Client: My target is the protein component of ribonuclease P, the enzyme that trims precursor tRNAs, from a Bacillota bacterium.

Target: MKVGRLTKNREFRQVYKQGQAYVGRYVVLYVLPRQSSKVTRTGFTVGKKVGGAVQRNRVRRRLKEAYGLLKPRIRAGYDLVFVARPRALTVRFQVLREEVRFLCTRAKLLIIKEGPISG

Starting nanobody: QVQLVESGGGLVQTGGSLRLSCAASGRLDYNVPIGWFRQAPGKEREFVSSINLFVDITFYANSVKGRFTISRDNAKNTVYLQMNSLKAEDTAVYYCAASRGGSRNRLRPESYDYWGQGTQVTVSS

Here is the predicted structure of the unmutated complex.
Amino acid sequence: MKVGRLTKNREFRQVYKQGQAYVGRYVVLYVLPRQSSKVTRTGFTVGKKVGGAVQRNRVRRRLKEAYGLLKPRIRAGYDLVFVARPRALTVRFQVLREEVRFLCTRAKLLIIKEGPISG
Amino acid sequence: QVQLVESGGGLVQTGGSLRLSCAASGRLDYNVPIGWFRQAPGKEREFVSSINLFVDITFYANSVKGRFTISRDNAKNTVYLQMNSLKAEDTAVYYCAASRGGSRNRLRPESYDYWGQGTQVTVSS
């Protein structure tokens, strides 16, 4: 199984530099199309303004979980970075999940389902 | 509505330094990126530097790396551009710019919705 994640600082910086930003109440989503890619890679950033290390790790895990629920429906060919805003620390999981879905919808990242997957 | 006011331009000799300021009035409800651009006579407006306020990461055009530093004042709604080791080719009108959310490619002027009036920087031999 391929693992689609951003791991290098240079990869994150390229997404921040040239990616389109979709700003929510709790999360900012950056989207950078990748030429000729068959894989979408994802990164999660939680800045120190969110809280201490334990709190930041909790927010990161919740973002990963929220995205994971959508991941099967995400189009290939992108580098994505989700950035937690400070208010993400205290938001209910369902609300966070809905915002992640909303941002992905605004970015036109979701594959339309119509029964058995055709692609 | 956001208003941007640049200051700190002027005349300086090669090798000298200047510090530009960009003061934002009004509220940027979406924490949009702040960028510096410049335009020399007969040329298109080009990217100089920007700071991403969500992740506090800075970017520089290759022509200014190592000489220019962008920073922000956490106590004020102000962004600075420290320009050291100035060269004749740095002569231009410098503009500060901001964007409402949803902006694309931050190297392009088209990604910015708000612009200051500009401040002249002239570097003489």

Where is the site?

Consultant: It spans a helical stretch from target Arg13 to Gln18, strands carrying Ala21, Val23, Val28, Tyr30 and Val83, and nearby Lys49 and Arg85. Numbering is sequential along each chain, not by an antibody scheme. All structures and effects here come from computation, not experiment.

Client: Each mutation is the nanobody's, made on the parent, meaning the best design so far. Would p.Phe59Ser be worth keeping?

Consultant: No, predicted binding declines sharply. Phe59 in CDR2 lies against target Arg13, Tyr16 and Lys17, and the mutant cannot be placed reliably. Serine is probably too small and polar to cover that aromatic ring and those long side chains.

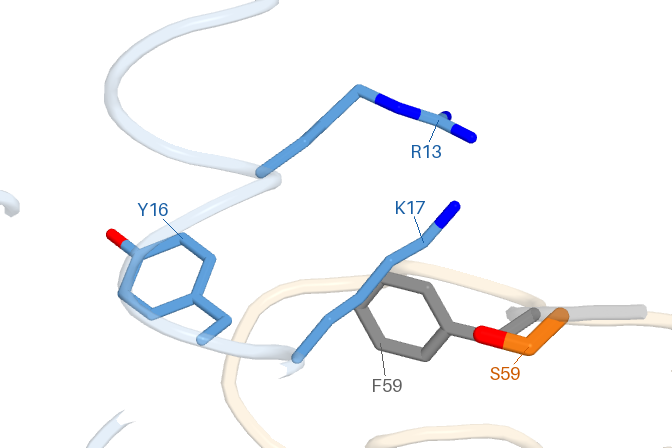
p.Phe59Ser beside target Arg13, Tyr16 and Lys17, with the old side chain gray, the new one orange and target residues blue. Each close-up shows one of several predicted models, with close polar atoms joined by dashes; a bond that most other predictions lack is treated as absent in the text.

Client: Is p.Phe54Lys + p.Asp56Gly likely to gain or lose affinity?

Consultant: It is predicted to lose a great deal. In CDR2, Phe54 nestles against target Val23, Val28 and Arg85, while Asp56 has no stable contact. The mutant has no dependable pose. Lysine seems ill suited to a greasy patch beside an arginine, but this pair cannot apportion blame.

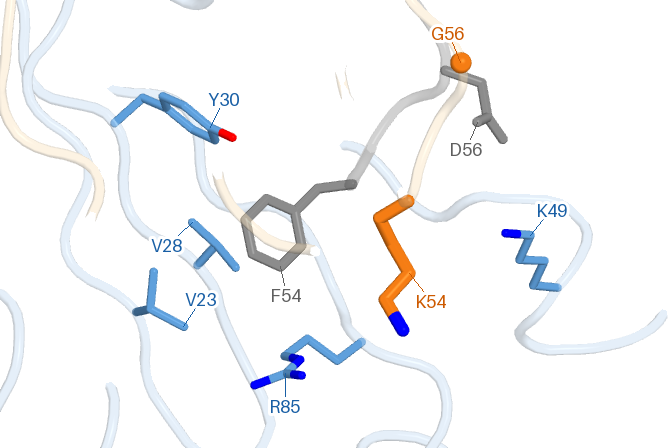
p.Phe54Lys + p.Asp56Gly laid onto the parent's pose, with target Val23, Val28, Tyr30, Lys49 and Arg85.

Client: Suppose p.Leu107Ile were present. Would the nanobody be a poorer binder?

Consultant: Yes, a much poorer one in the model. Leu107 in CDR3 rests on target Lys17, which isoleucine only grazes. Despite new contacts elsewhere, binder Gly102 loses its backbone hydrogen bond with target Ala21. Branching nearer the backbone may spoil the loop's fit.

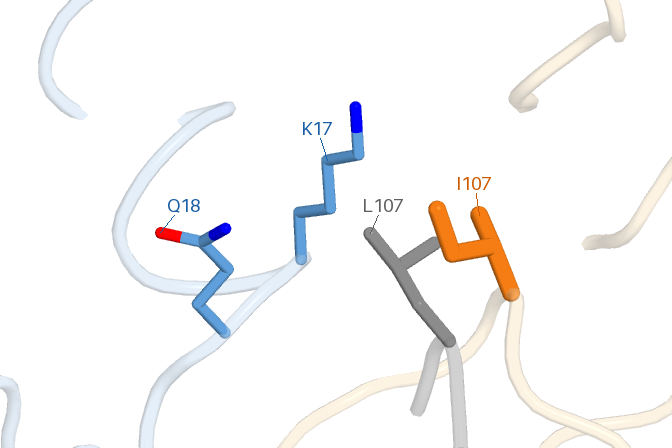
p.Leu107Ile with target Lys17 and Gln18.

Client: Does p.Asp56Glu weaken or strengthen binding?

Consultant: Neither; predicted binding is steady. The longer acid forms a salt bridge with target Lys49, where aspartate had no lasting contact. Exposed charge pairs often earn little because water competes for them, which may apply here.

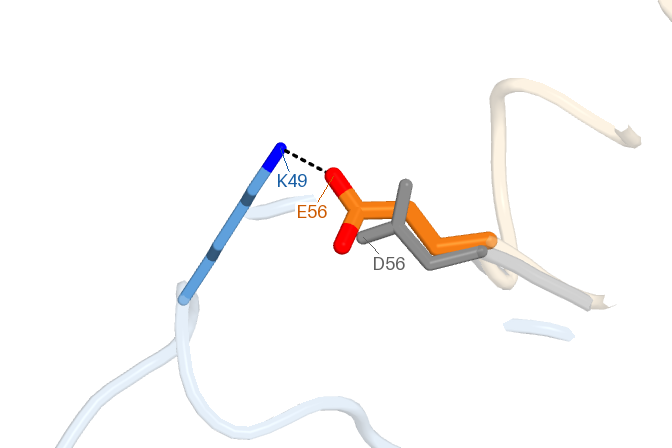
p.Asp56Glu with target Lys49.

Client: How does p.Phe54Gly fare against the parent?

Consultant: Far worse, by prediction. Glycine gives up the ring's contacts with target Val23 and Val28 and hardly reaches Arg85. Binder Val55 also leaves target Tyr16, and Gly102 loses its bond with target Ala21, suggesting that the ring seats the wider interface.

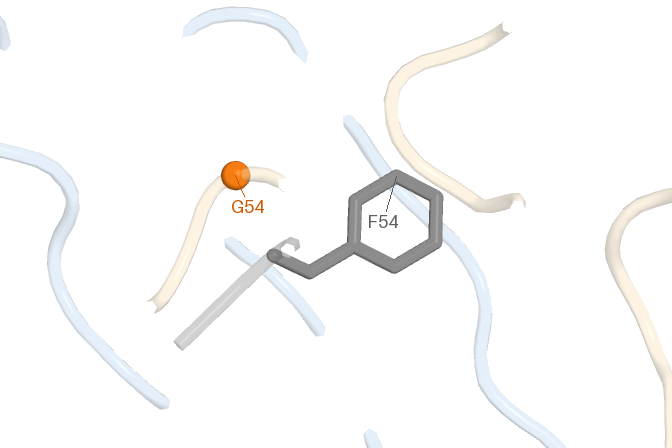
p.Phe54Gly, with the old binder laid onto the new pose.

Client: Would p.Asn52Phe be worth adopting?

Consultant: Not especially; computed binding barely changes. This CDR2 position trades a hydrogen bond to target Tyr30 for ring contacts with that tyrosine and target Tyr16, apparently an even exchange.

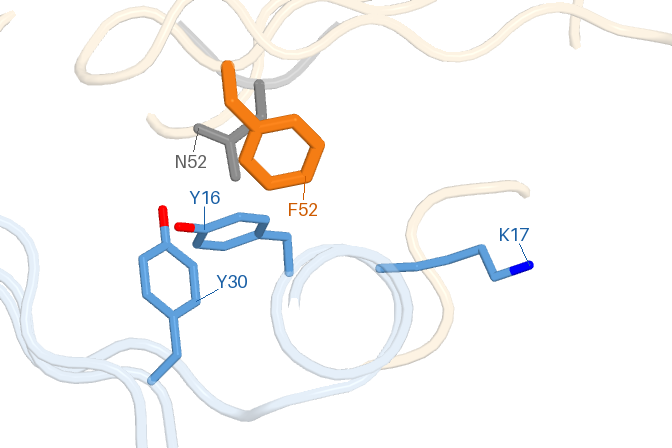
p.Asn52Phe with target Tyr16, Lys17 and Tyr30.

Client: Should p.Ile34Met + p.Arg106Pro gain or lose affinity?

Consultant: A loss is expected. Position 34 in CDR1 has no regular target contact either way. Arg106 in CDR3 hydrogen-bonds to the backbone of target Lys17 and Gly19, whereas proline, lacking an amide hydrogen, merely leans on Lys17. Binder Asn105 takes over the Lys17 bond, but CDR3 contacts with target Gln20 and Ala21 go. Proline is the likelier cause, though it is not isolated.

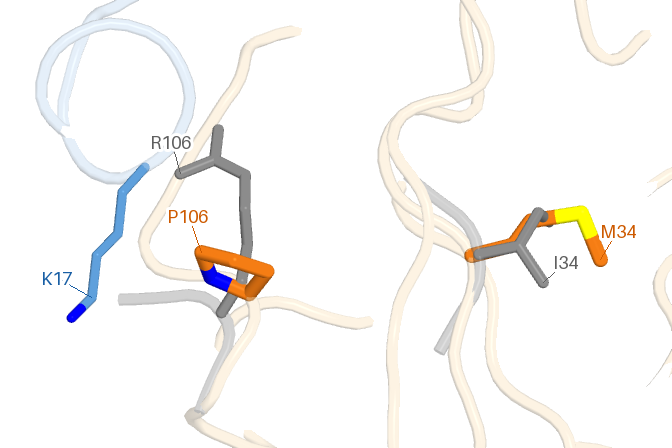
p.Ile34Met + p.Arg106Pro near target Lys17, with the old binder laid onto the new pose.

Client: With p.Ile57Phe + p.Ser103Pro, would it be a poorer binder?

Consultant: Yes, far poorer in the prediction. Ile57 in CDR2 sits against target Arg13 and Tyr16, and Ser103 in CDR3 brushes target Gly19, Gln20 and Ala21. No trustworthy pose emerges for the mutant. The ring might crowd the helix, or proline might distort the loop.

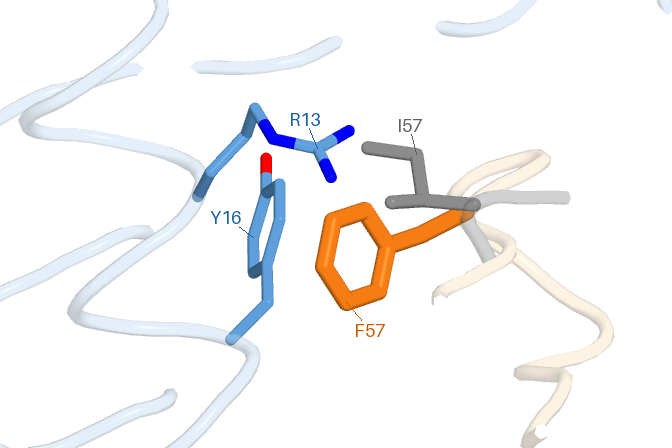
p.Ile57Phe with target Arg13 and Tyr16.

Client: Does p.Asp56Gly alone weaken or strengthen binding?

Consultant: It weakens predicted binding. Neither residue holds a target contact, and binder Asn31 even gains one with target Val23, so the contacts do not explain it. Since glutamate is tolerated, an acid near target Lys49 may help, or glycine may loosen CDR2.

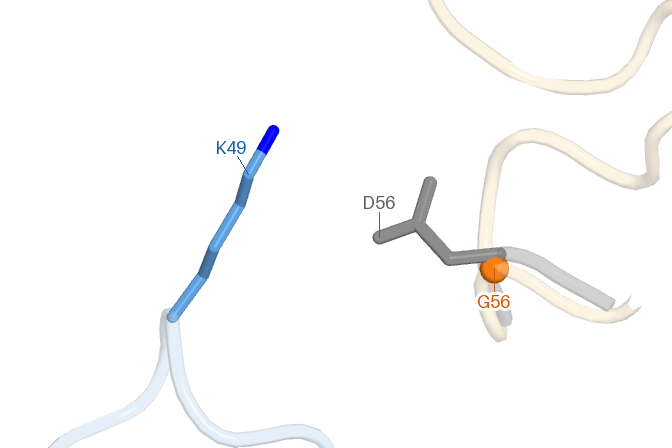
p.Asp56Gly with target Lys49.

Client: How does p.Asn52Asp + p.Ser103Gly compare with the parent?

Consultant: It fares better in the model and becomes the parent. Asp52 keeps the hydrogen bond to target Tyr30, and Gly103 takes over the backbone bond with target Ala21 from Gly102. Binder Asn105 meets target Gln18, while Arg106 swaps its bond to the backbone of target Gly19 for one to Tyr16. An acid may suit this basic surface, and glycine may let CDR3 settle, but neither can be credited alone.

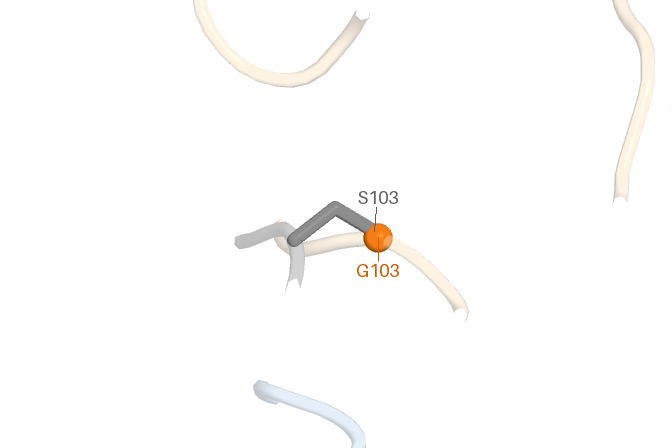
Close-up of p.Ser103Gly.

Client: Would p.Asp113Asn be worth keeping?

Consultant: Yes, predicted binding improves, so it carries forward. This CDR3 position makes no consistent target contact before or after losing its charge, which leaves the gain unexplained.

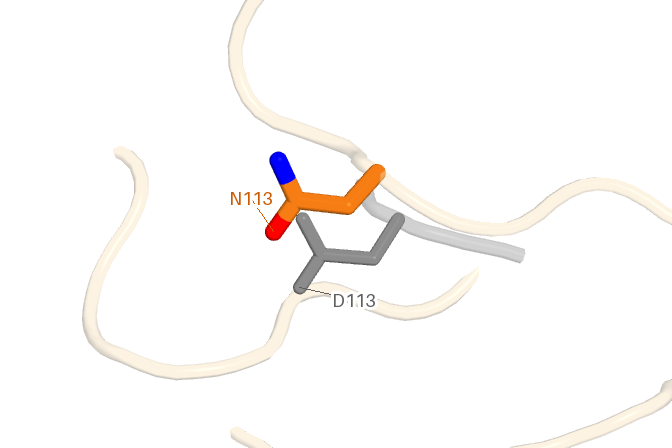
Close-up of p.Asp113Asn.

Client: Is p.Ile57Thr likely to gain or lose affinity?

Consultant: Likely neither; modelled affinity holds, and the parent stays. Isoleucine now rests on target Tyr16, while the smaller, similarly branched threonine only skims Arg13 and Tyr16. Full hydrophobic bulk seems dispensable here.

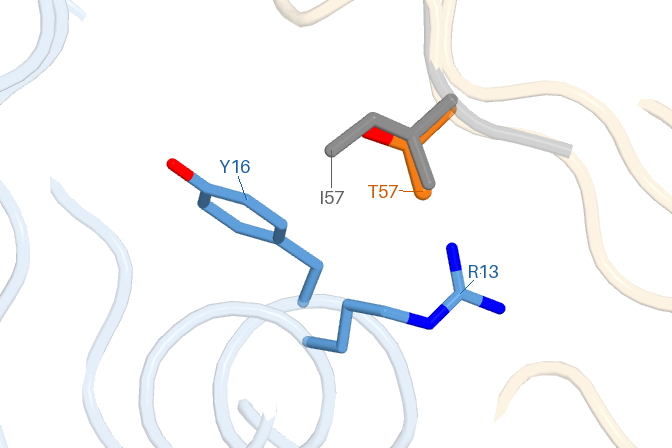
p.Ile57Thr with target Arg13 and Tyr16.

Client: Suppose p.Asp56Glu + p.Asn105Gln were present. Would binding be poorer?

Consultant: Yes, it is predicted to be. In this parent Asp56 already forms a salt bridge with target Lys49, and glutamate keeps it. Asn105 lies against target Gln18 and shares a backbone hydrogen bond with it; glutamine scarcely touches it, and binder Arg106 loses its backbone bond with target Lys17. That points to Gln105, although glutamate alone was neutral only on an earlier parent.

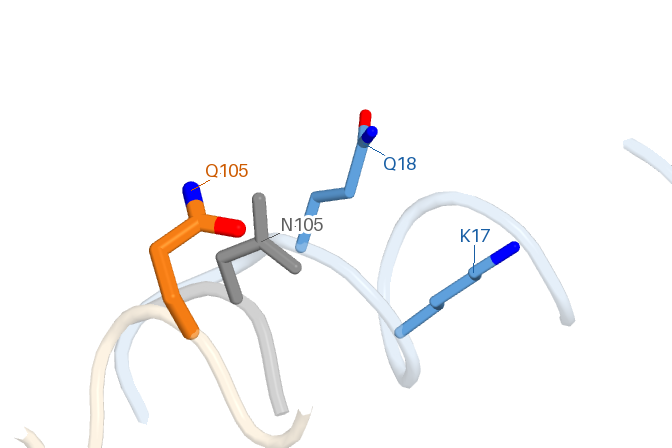
p.Asn105Gln with target Lys17 and Gln18.

Client: Does p.Tyr30Phe, at the nanobody's own Tyr30, weaken or strengthen binding?

Consultant: Neither, according to the model. Without its hydroxyl, this CDR1 ring no longer stays against target Val23, so that contact seems to contribute little.

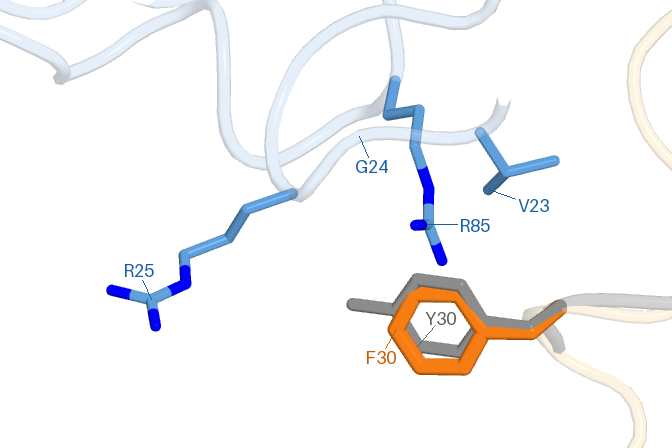
Binder p.Tyr30Phe with target Val23, Gly24, Arg25 and Arg85.

Client: How does p.Val55Thr + p.Ile57Thr fare?

Consultant: Better, by prediction, making it the parent. Thr55 in CDR2 keeps valine's contacts with target Tyr16 and Val83, and Thr57 lies against Arg13 as well as Tyr16. Binder Val32 reaches target Tyr30, while Asn105 eases off target Gln18. Thr57 alone was neutral, so Thr55 appears to matter, by itself or in partnership. Threonine preserves valine's shape and adds polarity that may suit a partly exposed edge.

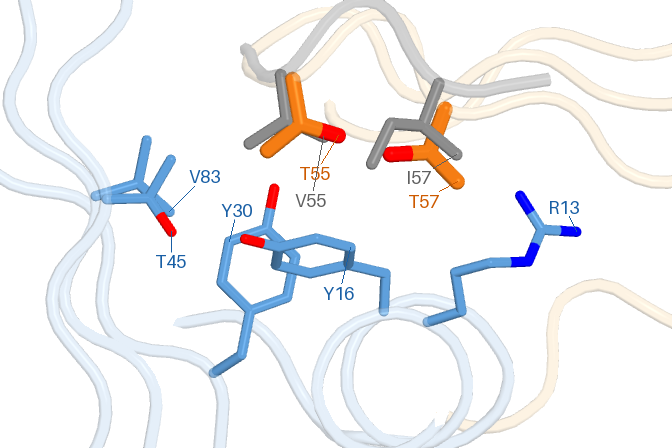
p.Val55Thr + p.Ile57Thr with target Arg13, Tyr16, Tyr30, Thr45 and Val83.

Client: Would p.Pro33Ala be worth adopting?

Consultant: Yes, computed binding improves, and it is kept. Neither residue at this CDR1 position has a settled target contact, and binder Arg106 stops leaning on target Lys17. The contacts offer no explanation, though removing proline might relax the loop.

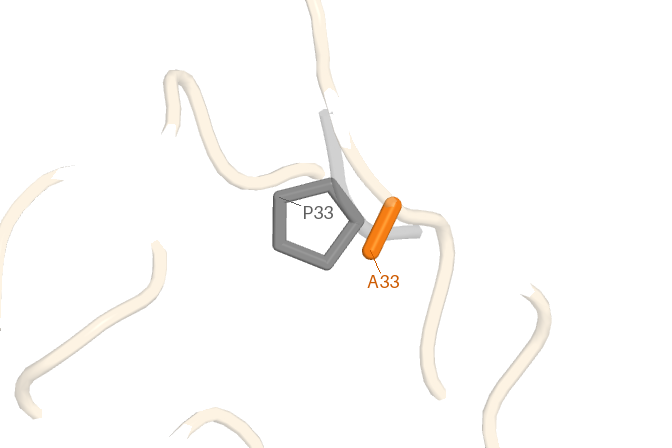
Close-up of p.Pro33Ala.

Client: Which design is best overall?

Consultant: The one carrying p.Pro33Ala + p.Asn52Asp + p.Val55Thr + p.Ile57Thr + p.Ser103Gly + p.Asp113Asn. It is predicted to bind far better than the start, with a confidently modelled interface.

Final nanobody: QVQLVESGGGLVQTGGSLRLSCAASGRLDYNVAIGWFRQAPGKEREFVSSIDLFTDTTFYANSVKGRFTISRDNAKNTVYLQMNSLKAEDTAVYYCAASRGGGRNRLRPESYNYWGQGTQVTVSS

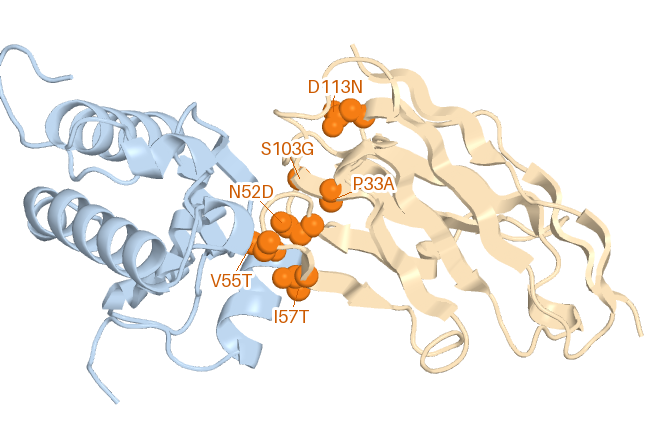
The final complex, with the target pale blue, the binder pale orange and side chains that differ from the start as orange spheres.

Client: What does this target want from a binder?

Consultant: The predictions favor aromatic anchors in CDR2: Phe54 over target Val23, Val28 and Arg85, and Phe59 against target Arg13 and Lys17. Between them, they favor compact threonines at binder 55 and 57 beside target Tyr16, and an acid at 56. Binder Asp52 hydrogen-bonds to target Tyr30, though a ring there matched the original asparagine.

In CDR3 they favor a backbone that can pair with target Lys17 and Ala21, with Gly103, Asn105 and Arg106 in the loop and Leu107 covering Lys17. Binder Ala33 and Asn113 help for reasons the contacts do not reveal.

They argue against shrinking either anchor, glycine at 56 and isoleucine at 107. Lys54, Phe57, Gln105, Met34 and prolines at 103 or 106 are also suspect, though each appears only in a losing pair.